Reading an antibody interface with an EthD domain-containing protein

A phenylalanine on a loop is the landmark of this site on the target, an EthD domain-containing protein from Sphingomonadaceae. The binder is an antibody Fv. Every structure and outcome here is a computer prediction, not a measurement.

Target: MARYKLVAFSNAAEGRDDDFNTWYDQQHLPDVCAIPGFISAERFVCAGEGPHKYMAIYEIETDDFEGMLAEFAKRPGTDLMPISDALDFTTAQVGFWQPAKK

Starting design: VH: QITLKESGPTLVKPTQTLTLTCTFSGFSFSELFARLSWIRQPPGKALEWLASIAYFDVKFNNPSLKSRLTVTKDTSKNQVVLTMTNMDPVDTATYYCARDQSRFGPVYIFEVWGQGTLVTVSS VL: DIQMTQSPSSLSTSVGDRVTITCRASQGVKNFLAWYQQKPGKAPKLLIYAASKLQSGVASRFSGSGSGTDFTFTISSLQPEDVATYFCQQFYNQTVTFGQGTKLEIK

Modelled complex:
Amino acid sequence: MARYKLVAFSNAAEGRDDDFNTWYDQQHLPDVCAIPGFISAERFVCAGEGPHKYMAIYEIETDDFEGMLAEFAKRPGTDLMPISDALDFTTAQVGFWQPAKK
Amino acid sequence: QITLKESGPTLVKPTQTLTLTCTFSGFSFSELFARLSWIRQPPGKALEWLASIAYFDVKFNNPSLKSRLTVTKDTSKNQVVLTMTNMDPVDTATYYCARDQSRFGPVYIFEVWGQGTLVTVSS
Amino acid sequence: DIQMTQSPSSLSTSVGDRVTITCRASQGVKNFLAWYQQKPGKAPKLLIYAASKLQSGVASRFSGSGSGTDFTFTISSLQPEDVATYFCQQFYNQTVTFGQGTKLEIK
Repeated sequence: MARYKLVAFSNAAEGRDDDFNTWYDQQHLPDVCAIPGFISAERFVCAGEGPHKYMAIYEIETDDFEGMLAEFAKRPGTDLMPISDALDFTTAQVGFWQPAKK
Repeated sequence: QITLKESGPTLVKPTQTLTLTCTFSGFSFSELFARLSWIRQPPGKALEWLASIAYFDVKFNNPSLKSRLTVTKDTSKNQVVLTMTNMDPVDTATYYCARDQSRFGPVYIFEVWGQGTLVTVSS
Repeated sequence: DIQMTQSPSSLSTSVGDRVTITCRASQGVKNFLAWYQQKPGKAPKLLIYAASKLQSGVASRFSGSGSGTDFTFTISSLQPEDVATYFCQQFYNQTVTFGQGTKLEIK
């Protein structure tokens, strides 16, 4: 199985950090990890200065990267992966990463 | 910088299949969250979303029309193709190709539009 | 399917007037709502997204408010170039539905 990471950078809507963190921890992390191929996740808060206050890293192992991406594209905003209005979706950035050495 | 242009027939007979092409520039479907949508507008009526195609060939269809719609892409030609079967006079509309803000999540906010192409369905 | 209903269907008012257009969703859509301007023979132009955020390059006389099911679009002082059809669009739950539009004219 091939290894990947999903790195997600995000901000809460102004004044909504408590709602954002509750939704992220209790709903969003479990929902993302329910996608086949996702193994685990860990959340971080920015320790310094930067454009994003929050970051999540997901560990992924899959032989079907394209199928996993299809699920990642389809689920957000549905009942399988509700998106809180405490997320500032205008500044969110996500990316998939693979080992630098093959 | 992103540009979209619709092309295809302007007249189609009832029961025929419509094929429309959107030619794009200024982005690539290898970009994460790259997505194009087909949207139509009957004369004097509301816009109606038809279908979208995203990175890695992920497809979305309007549930009320999905049996009639196929969307595909040809990345070698920078083209997205809409096919719509069993055309009827009620399908007469201006058909648009649109690019949304594919930053993250379920963001269907259409920032860039083609100029549209009128398709008339009559015998 | 989430239906979007706009009110009024048409509006005629004077330059400098405040214009208010409403949009109602058949079920809650949170803030996943946009407003567009469309002039005859042209593609729509995005004005407002996330119910209340002004798109880059759009004049500050345009604004939006609301959440859930009830949304309002406002032009604070109508200008001659604002003659167009205006419509809302929801994008909740990865679905897309447009309002039927409001034709705005200057009397």

That landmark is Phe89, and the site also takes in a helix running through Leu69 and Lys74 and a strand bearing Val94. Binder residues are marked VH or VL, and unmarked residues are the target's. Numbering is sequential along each chain. Each round starts from the baseline, the best design so far.

VH Leu32 rests on Val94 and Phe96, while VL Gln94 touches Thr78 and hydrogen-bonds to the backbone of Ala73, Lys74 and Pro76. In which direction do VH Leu32→Ile and VL Gln94→Glu shift affinity? Downward, by prediction. VH Ile32 adds Phe72, but VL Glu94 keeps only Thr78, and VL Asn93 loses a backbone bond to Gly77. Glutamate cannot donate hydrogen bonds to backbone carbonyls, a plausible cause, though neither replacement is tested alone.

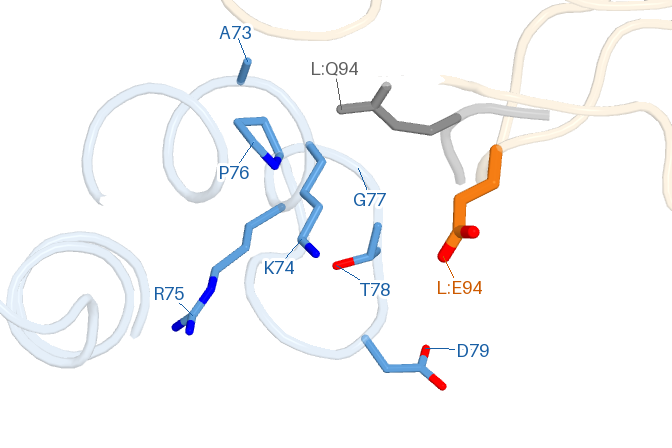
VL Gln94→Glu beside Ala73 through Asp79, with the old side chain gray, the new one orange and target residues blue. The close-ups each come from a single predicted structure, whose polar contacts are dashed; only those that persist from model to model count as bonds in the text.

VH Tyr55 lies against Leu69 and Ala73, and the framework residue VL Tyr49 against Thr90. Would VH Tyr55→Phe with VL Tyr49→Leu be a step backward? No, it is a predicted step forward, and both join the baseline. The new side chains keep those partners, and VL Lys53 now also meets Thr90. Shedding a hydroxyl may suit the nonpolar helix face, but the credit cannot be divided.

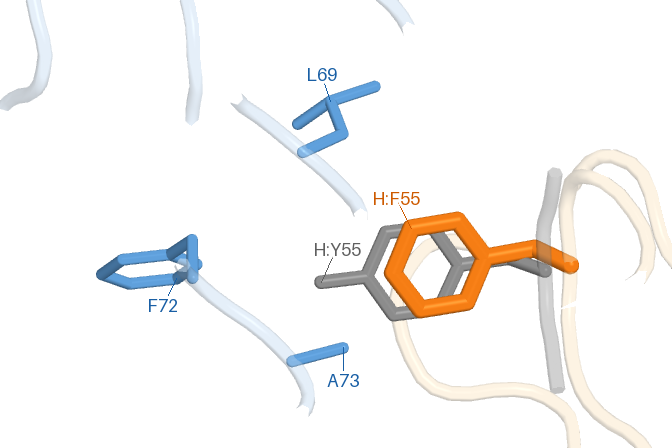
VH Tyr55→Phe with Leu69, Phe72 and Ala73.

VH Leu32 covers Val94 and Phe96, and VH Pro106, in CDR-H3, touches Pro76. VH Leu32→Val with VH Pro106→Ala: keep or toss? Either, as modelled binding is about the same, so the baseline stays. VH Val32 gives up Val94, VH Ala106 still reaches Pro76, and VH Phe55 leaves Ala73. The lost contacts seem to matter little.

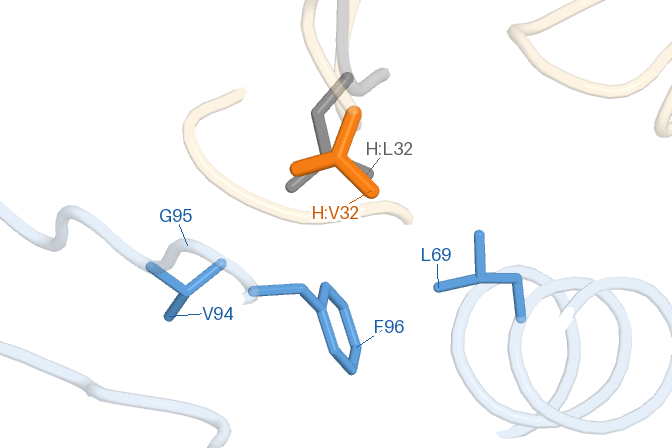
VH Leu32→Val with Leu69, Val94 and Phe96.

In the baseline, VH Val58 contacts Ala70 and Lys74, and VH Phe104 contacts Ile83 and Leu87. Is the binder worse after VH Val58→Asp and VH Phe104→Tyr? Yes, it is expected to bind worse. VH Tyr104 hydrogen-bonds to His28 and lies among Phe72, Leu87 and Val94, but VH Asp58 loses Ala70 and VH Phe60 leaves Lys74. A carboxylate against the helix or a buried hydroxyl may cost more than the new bond repays.

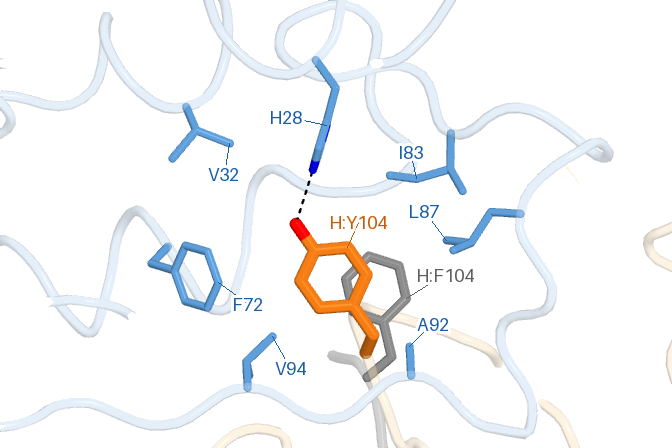
VH Phe104→Tyr with His28, Phe72, Ile83, Leu87 and Val94.

VH Arg103 only grazes the stretch from Phe89 to Val94, while VL Lys30 bonds to the Ile83 backbone and leans on Asp85. What happens to affinity with VH Arg103→Leu and VL Lys30→Gln? Predicted affinity rises, and both are carried forward. VH Leu103 also makes only glancing contact, VL Gln30 keeps the backbone bond, and VH Phe104 gains Phe72 and Pro76. Removing a charge may help CDR-H3 settle on this nonpolar surface.

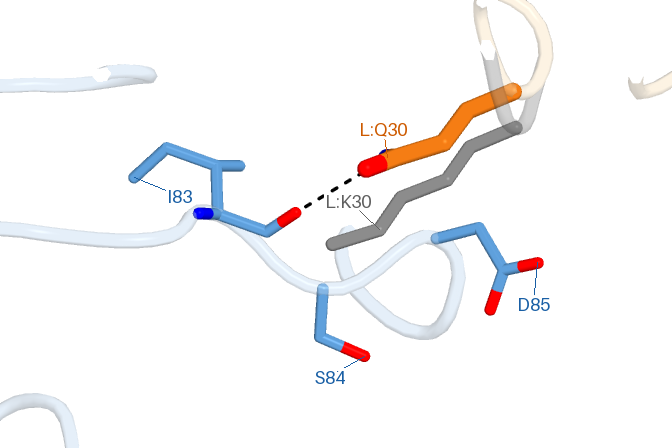
VL Lys30→Gln with Ile83, Ser84 and Asp85.

VH Pro106 reaches only Pro76. Should VH Pro106→Met be considered a downgrade? No, it is a computed upgrade and enters the baseline. Methionine keeps Pro76 and extends to Ile83 and Phe89. Its long, flexible, nonpolar side chain probably fills space that proline and alanine leave open.

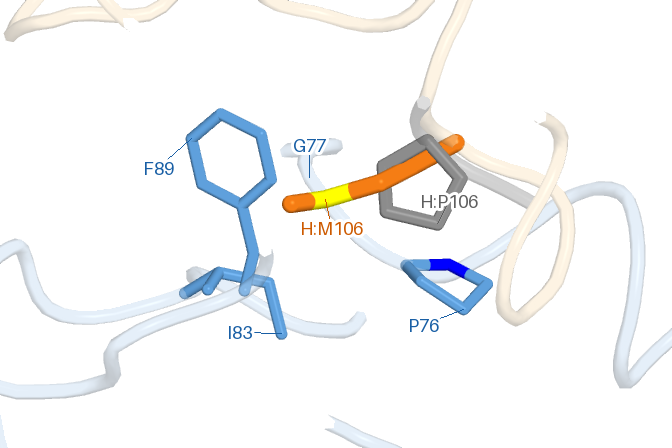
VH Pro106→Met with Pro76, Ile83 and Phe89.

VH Phe60 lies along Lys74, and VL Gln30 bonds to the Ile83 backbone. Which way do VH Phe60→Asp and VL Gln30→Arg move affinity? Sharply downward in the prediction. VL Arg30 preserves the bond, but VH Asp60 finds no lasting partner, and VH Phe56 loses Phe65. Aspartate is the likelier culprit: an acid placed near a lysine need not form a salt bridge.

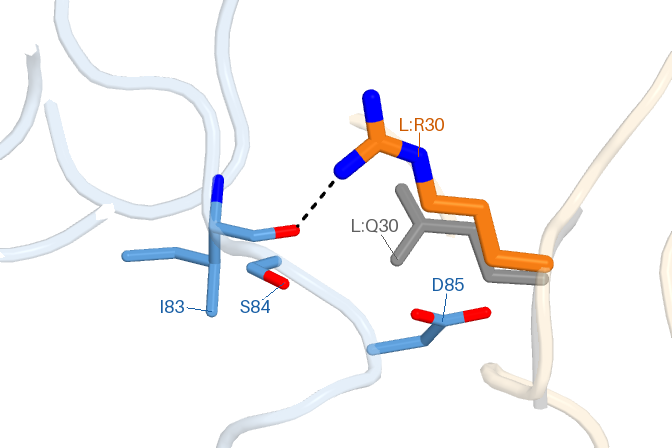
VL Gln30→Arg with Ile83, Ser84 and Asp85.

Would VH Phe60→Met, which takes the same ring away from Lys74, set the binder back? No, predicted binding stands about still, and the baseline is kept. Methionine makes no stable contact either, so the Lys74 contact looks dispensable. The previous drop may owe more to the charges introduced than to the missing ring.

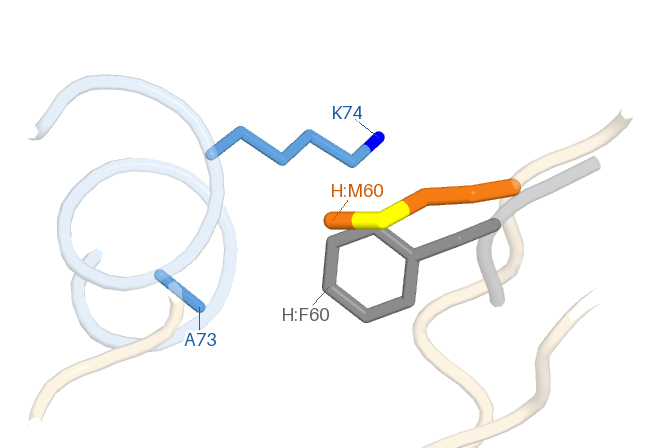
VH Phe60→Met with Ala73 and Lys74.

VH Phe55 sits on Leu69, and VL Phe91 on Phe89. VH Phe55→Gln with VL Phe91→Val: keep or toss? Toss, since modelled binding is far worse. Neither new residue holds on to the target, and neighbouring contacts with Phe65, Ala73 and Lys74 go too. A polar amide and a short branch probably cannot replace the rings' nonpolar surface, though their separate costs are unknown.

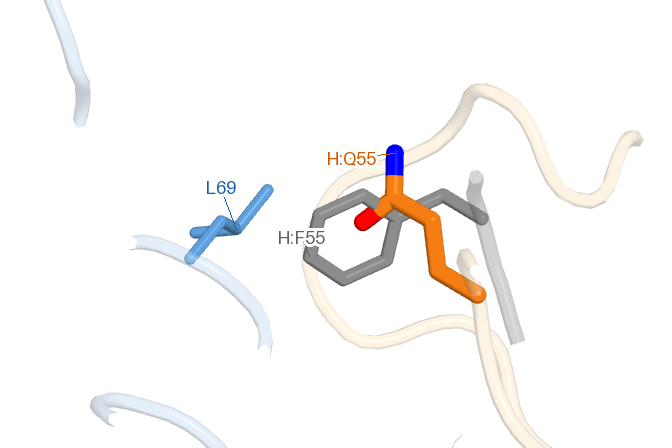
VH Phe55→Gln with Leu69.

VH Leu103 now rests on Thr90, and VH Met106 spans Pro76, Ile83 and Phe89. Is this a poorer binder after VH Leu103→His and VH Met106→Lys? Yes, it is predicted to be much poorer. VH His103 adds Phe89, but VH Lys106 retains only Pro76. Lysine has the reach, yet its charged tip is probably unwelcome between Ile83 and Phe89. Histidine may share the blame.

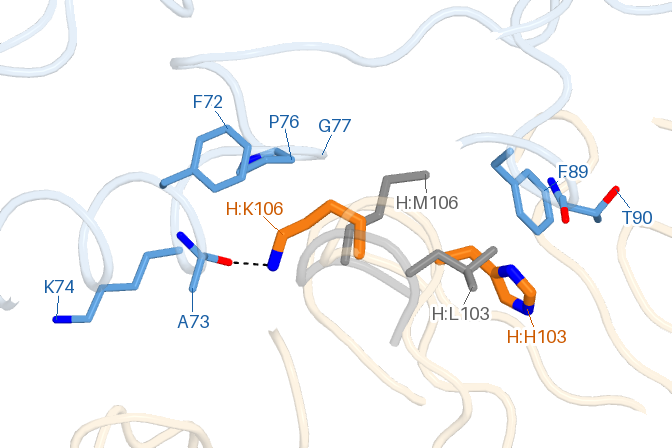
VH Met106→Lys and VH Leu103→His with Phe72, Pro76, Phe89 and Thr90.

VL Gln30 hydrogen-bonds to the Ile83 backbone. What does the reversal VL Gln30→Lys do to affinity? Computed affinity holds about steady, and glutamine stays. Lysine keeps the bond and regains Asp85, so either donor seems to serve. This suggests that VH Arg103→Leu supplies the gain in the earlier pairing, although the baseline has since changed.

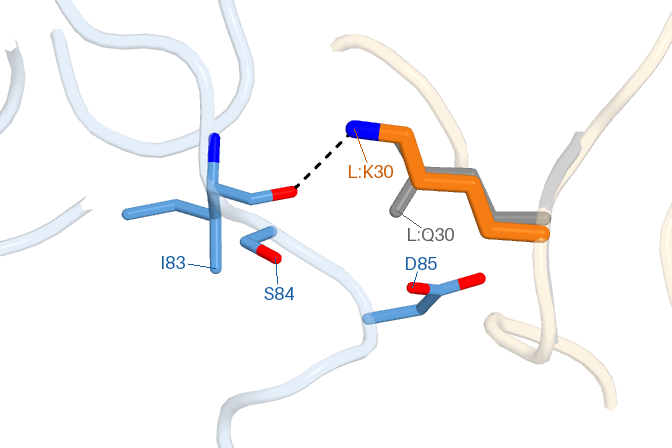
VL Gln30→Lys with Ile83, Ser84 and Asp85.

VL Phe32, in CDR-L1, bridges Ile83 and Phe89. Does VL Phe32→Val count as a downgrade? Yes, a large one by prediction. Valine has no consistent contact, VH Met106 loses Phe89, and packing on Phe65 and Lys74 loosens. The ring appears both to cover the target and to brace its neighbours.

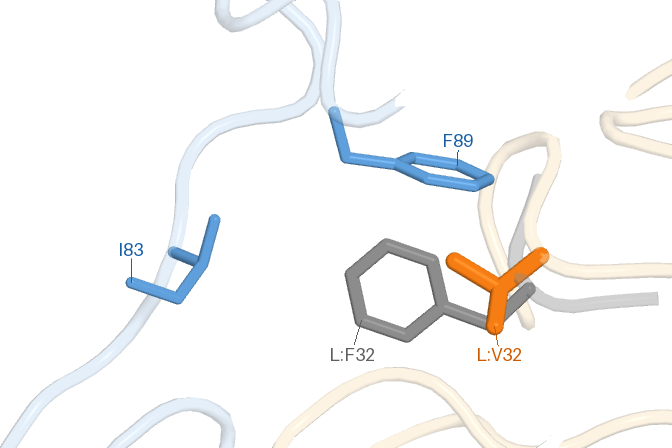
VL Phe32→Val with Ile83 and Phe89.

In this baseline, VL Asn93 merely brushes Gly77, Thr78 and Asp79. In which direction does VL Asn93→Ser send affinity? Downward, as binding is expected to weaken. Serine makes no steady contact, but so small a change in contacts does not explain the result.

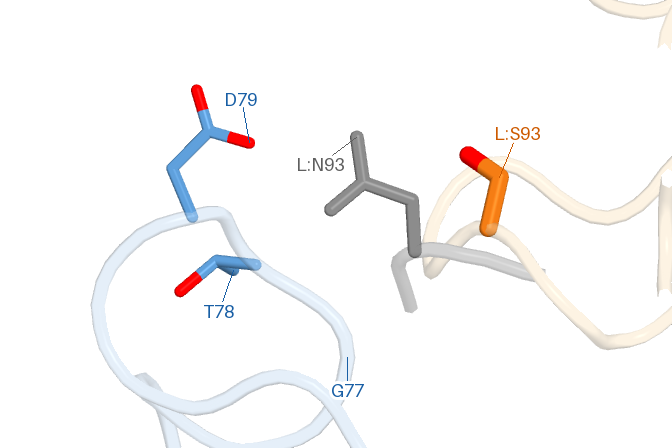
VL Asn93→Ser with Gly77, Thr78 and Asp79.

VL Phe91, in CDR-L3, presses against Phe89. Would VL Phe91→Trp be a step backward? Yes, predicted binding worsens. Tryptophan still meets Phe89, while VH Phe56 loses Phe65 across the interface. The bulkier ring may nudge the whole Fv out of position.

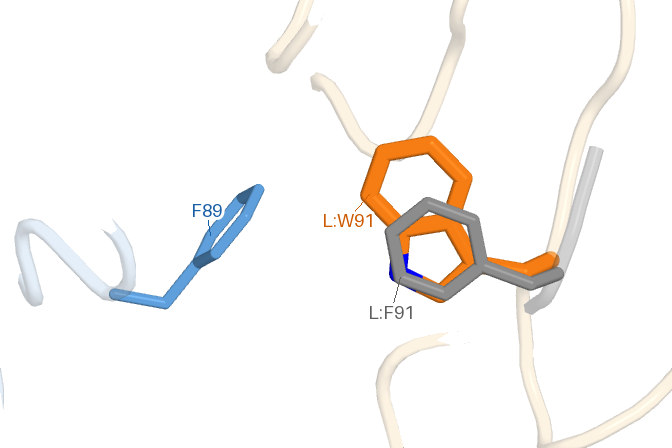
VL Phe91→Trp with Phe89.

VH Ile109 skims Phe89, and VL Phe32 covers both Ile83 and Phe89. VH Ile109→Leu with VL Phe32→Val: keep or toss? Toss, because computed binding worsens. VH Leu109 remains marginal, VL Val32 reaches Phe89 but not Ile83, and VH Met106 again loses Phe89. The drop is smaller than with valine alone, so leucine may partly compensate.

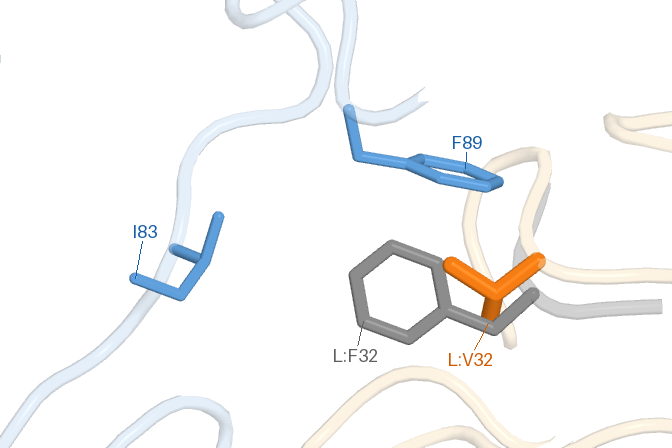
VL Phe32→Val with Ile83 and Phe89.

Is the binder worse after VL Phe32→Arg, another replacement of the ring on Ile83 and Phe89? No, it is predicted to bind about the same, and the baseline stands. Arginine lies against Phe89 and hydrogen-bonds to the Ile83 backbone. Set beside valine, it suggests that reach matters more here than aromaticity.

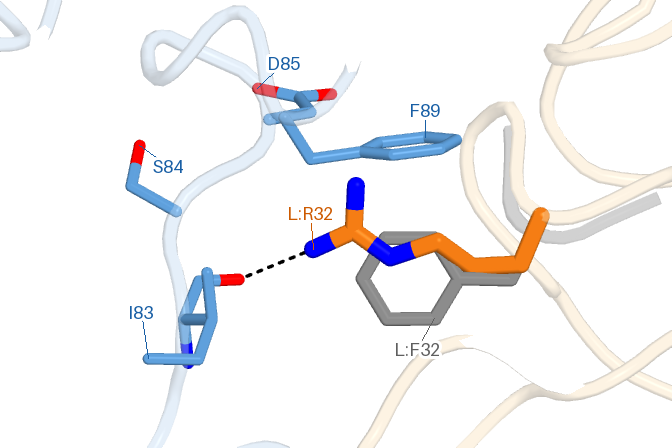
VL Phe32→Arg with Ile83, Ser84, Asp85 and Phe89.

VH Phe33 contacts Phe72 and Val94, and VH Phe104 now contacts Pro76 and Val94. What happens to affinity with VH Phe33→Tyr and VH Phe104→Arg? Modelled affinity falls steeply. VH Tyr33 keeps its partners, whereas VH Arg104 trades its packing for a hydrogen bond to the Thr90 backbone. Losing a ring from this nonpolar patch is the likelier cause, though the round does not isolate it.

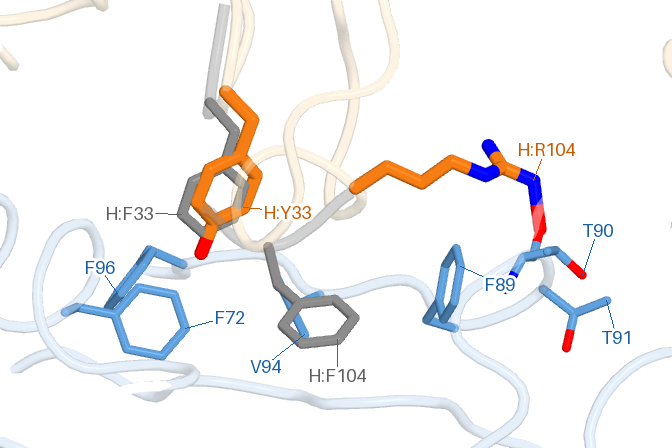
VH Phe104→Arg and VH Phe33→Tyr with Phe72, Thr90 and Val94, the old binder laid onto the new pose.

The best design overall carries VH Tyr55→Phe, VH Arg103→Leu, VH Pro106→Met, VL Lys30→Gln and VL Tyr49→Leu. It is predicted to bind far better than the start, with a confidently modelled interface.

Final design: VH: QITLKESGPTLVKPTQTLTLTCTFSGFSFSELFARLSWIRQPPGKALEWLASIAFFDVKFNNPSLKSRLTVTKDTSKNQVVLTMTNMDPVDTATYYCARDQSLFGMVYIFEVWGQGTLVTVSS VL: DIQMTQSPSSLSTSVGDRVTITCRASQGVQNFLAWYQQKPGKAPKLLILAASKLQSGVASRFSGSGSGTDFTFTISSLQPEDVATYFCQQFYNQTVTFGQGTKLEIK

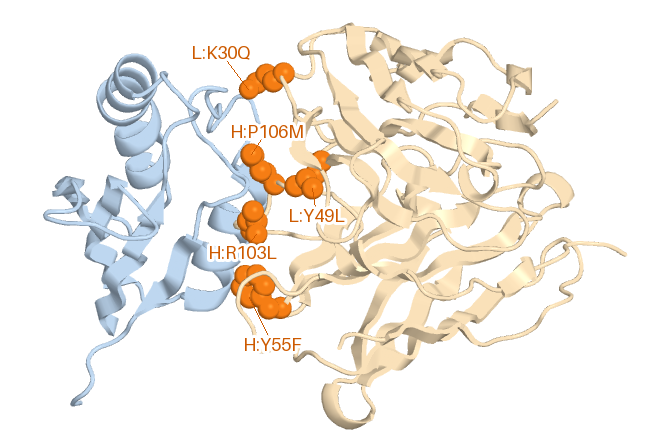
The final complex, with the target pale blue, the binder pale orange and side chains that differ from the start as orange spheres.

For this target, the predictions favor a close, largely nonpolar enclosure of Phe89 and Ile83. That means methionine at VH 106, phenylalanine rather than tryptophan at VL 91, and a far-reaching side chain, phenylalanine or arginine, at VL 32. Paired replacements also point to leucine at VH 103 and VL 49, phenylalanine at VH 55 against Leu69, and phenylalanine at VH 104 against Pro76 and Val94.

Around that core, they favor hydrogen-bond donors facing the target's backbone, with glutamine at VL 94 and glutamine or lysine at VL 30, and they favor keeping VL Asn93. VH 32 and VH 60 tolerate some nonpolar alternatives. They argue against shortening VL 32 and, on paired evidence, against acids at VH 58, VH 60 or VL 94 and positive charges at VH 104 or VH 106.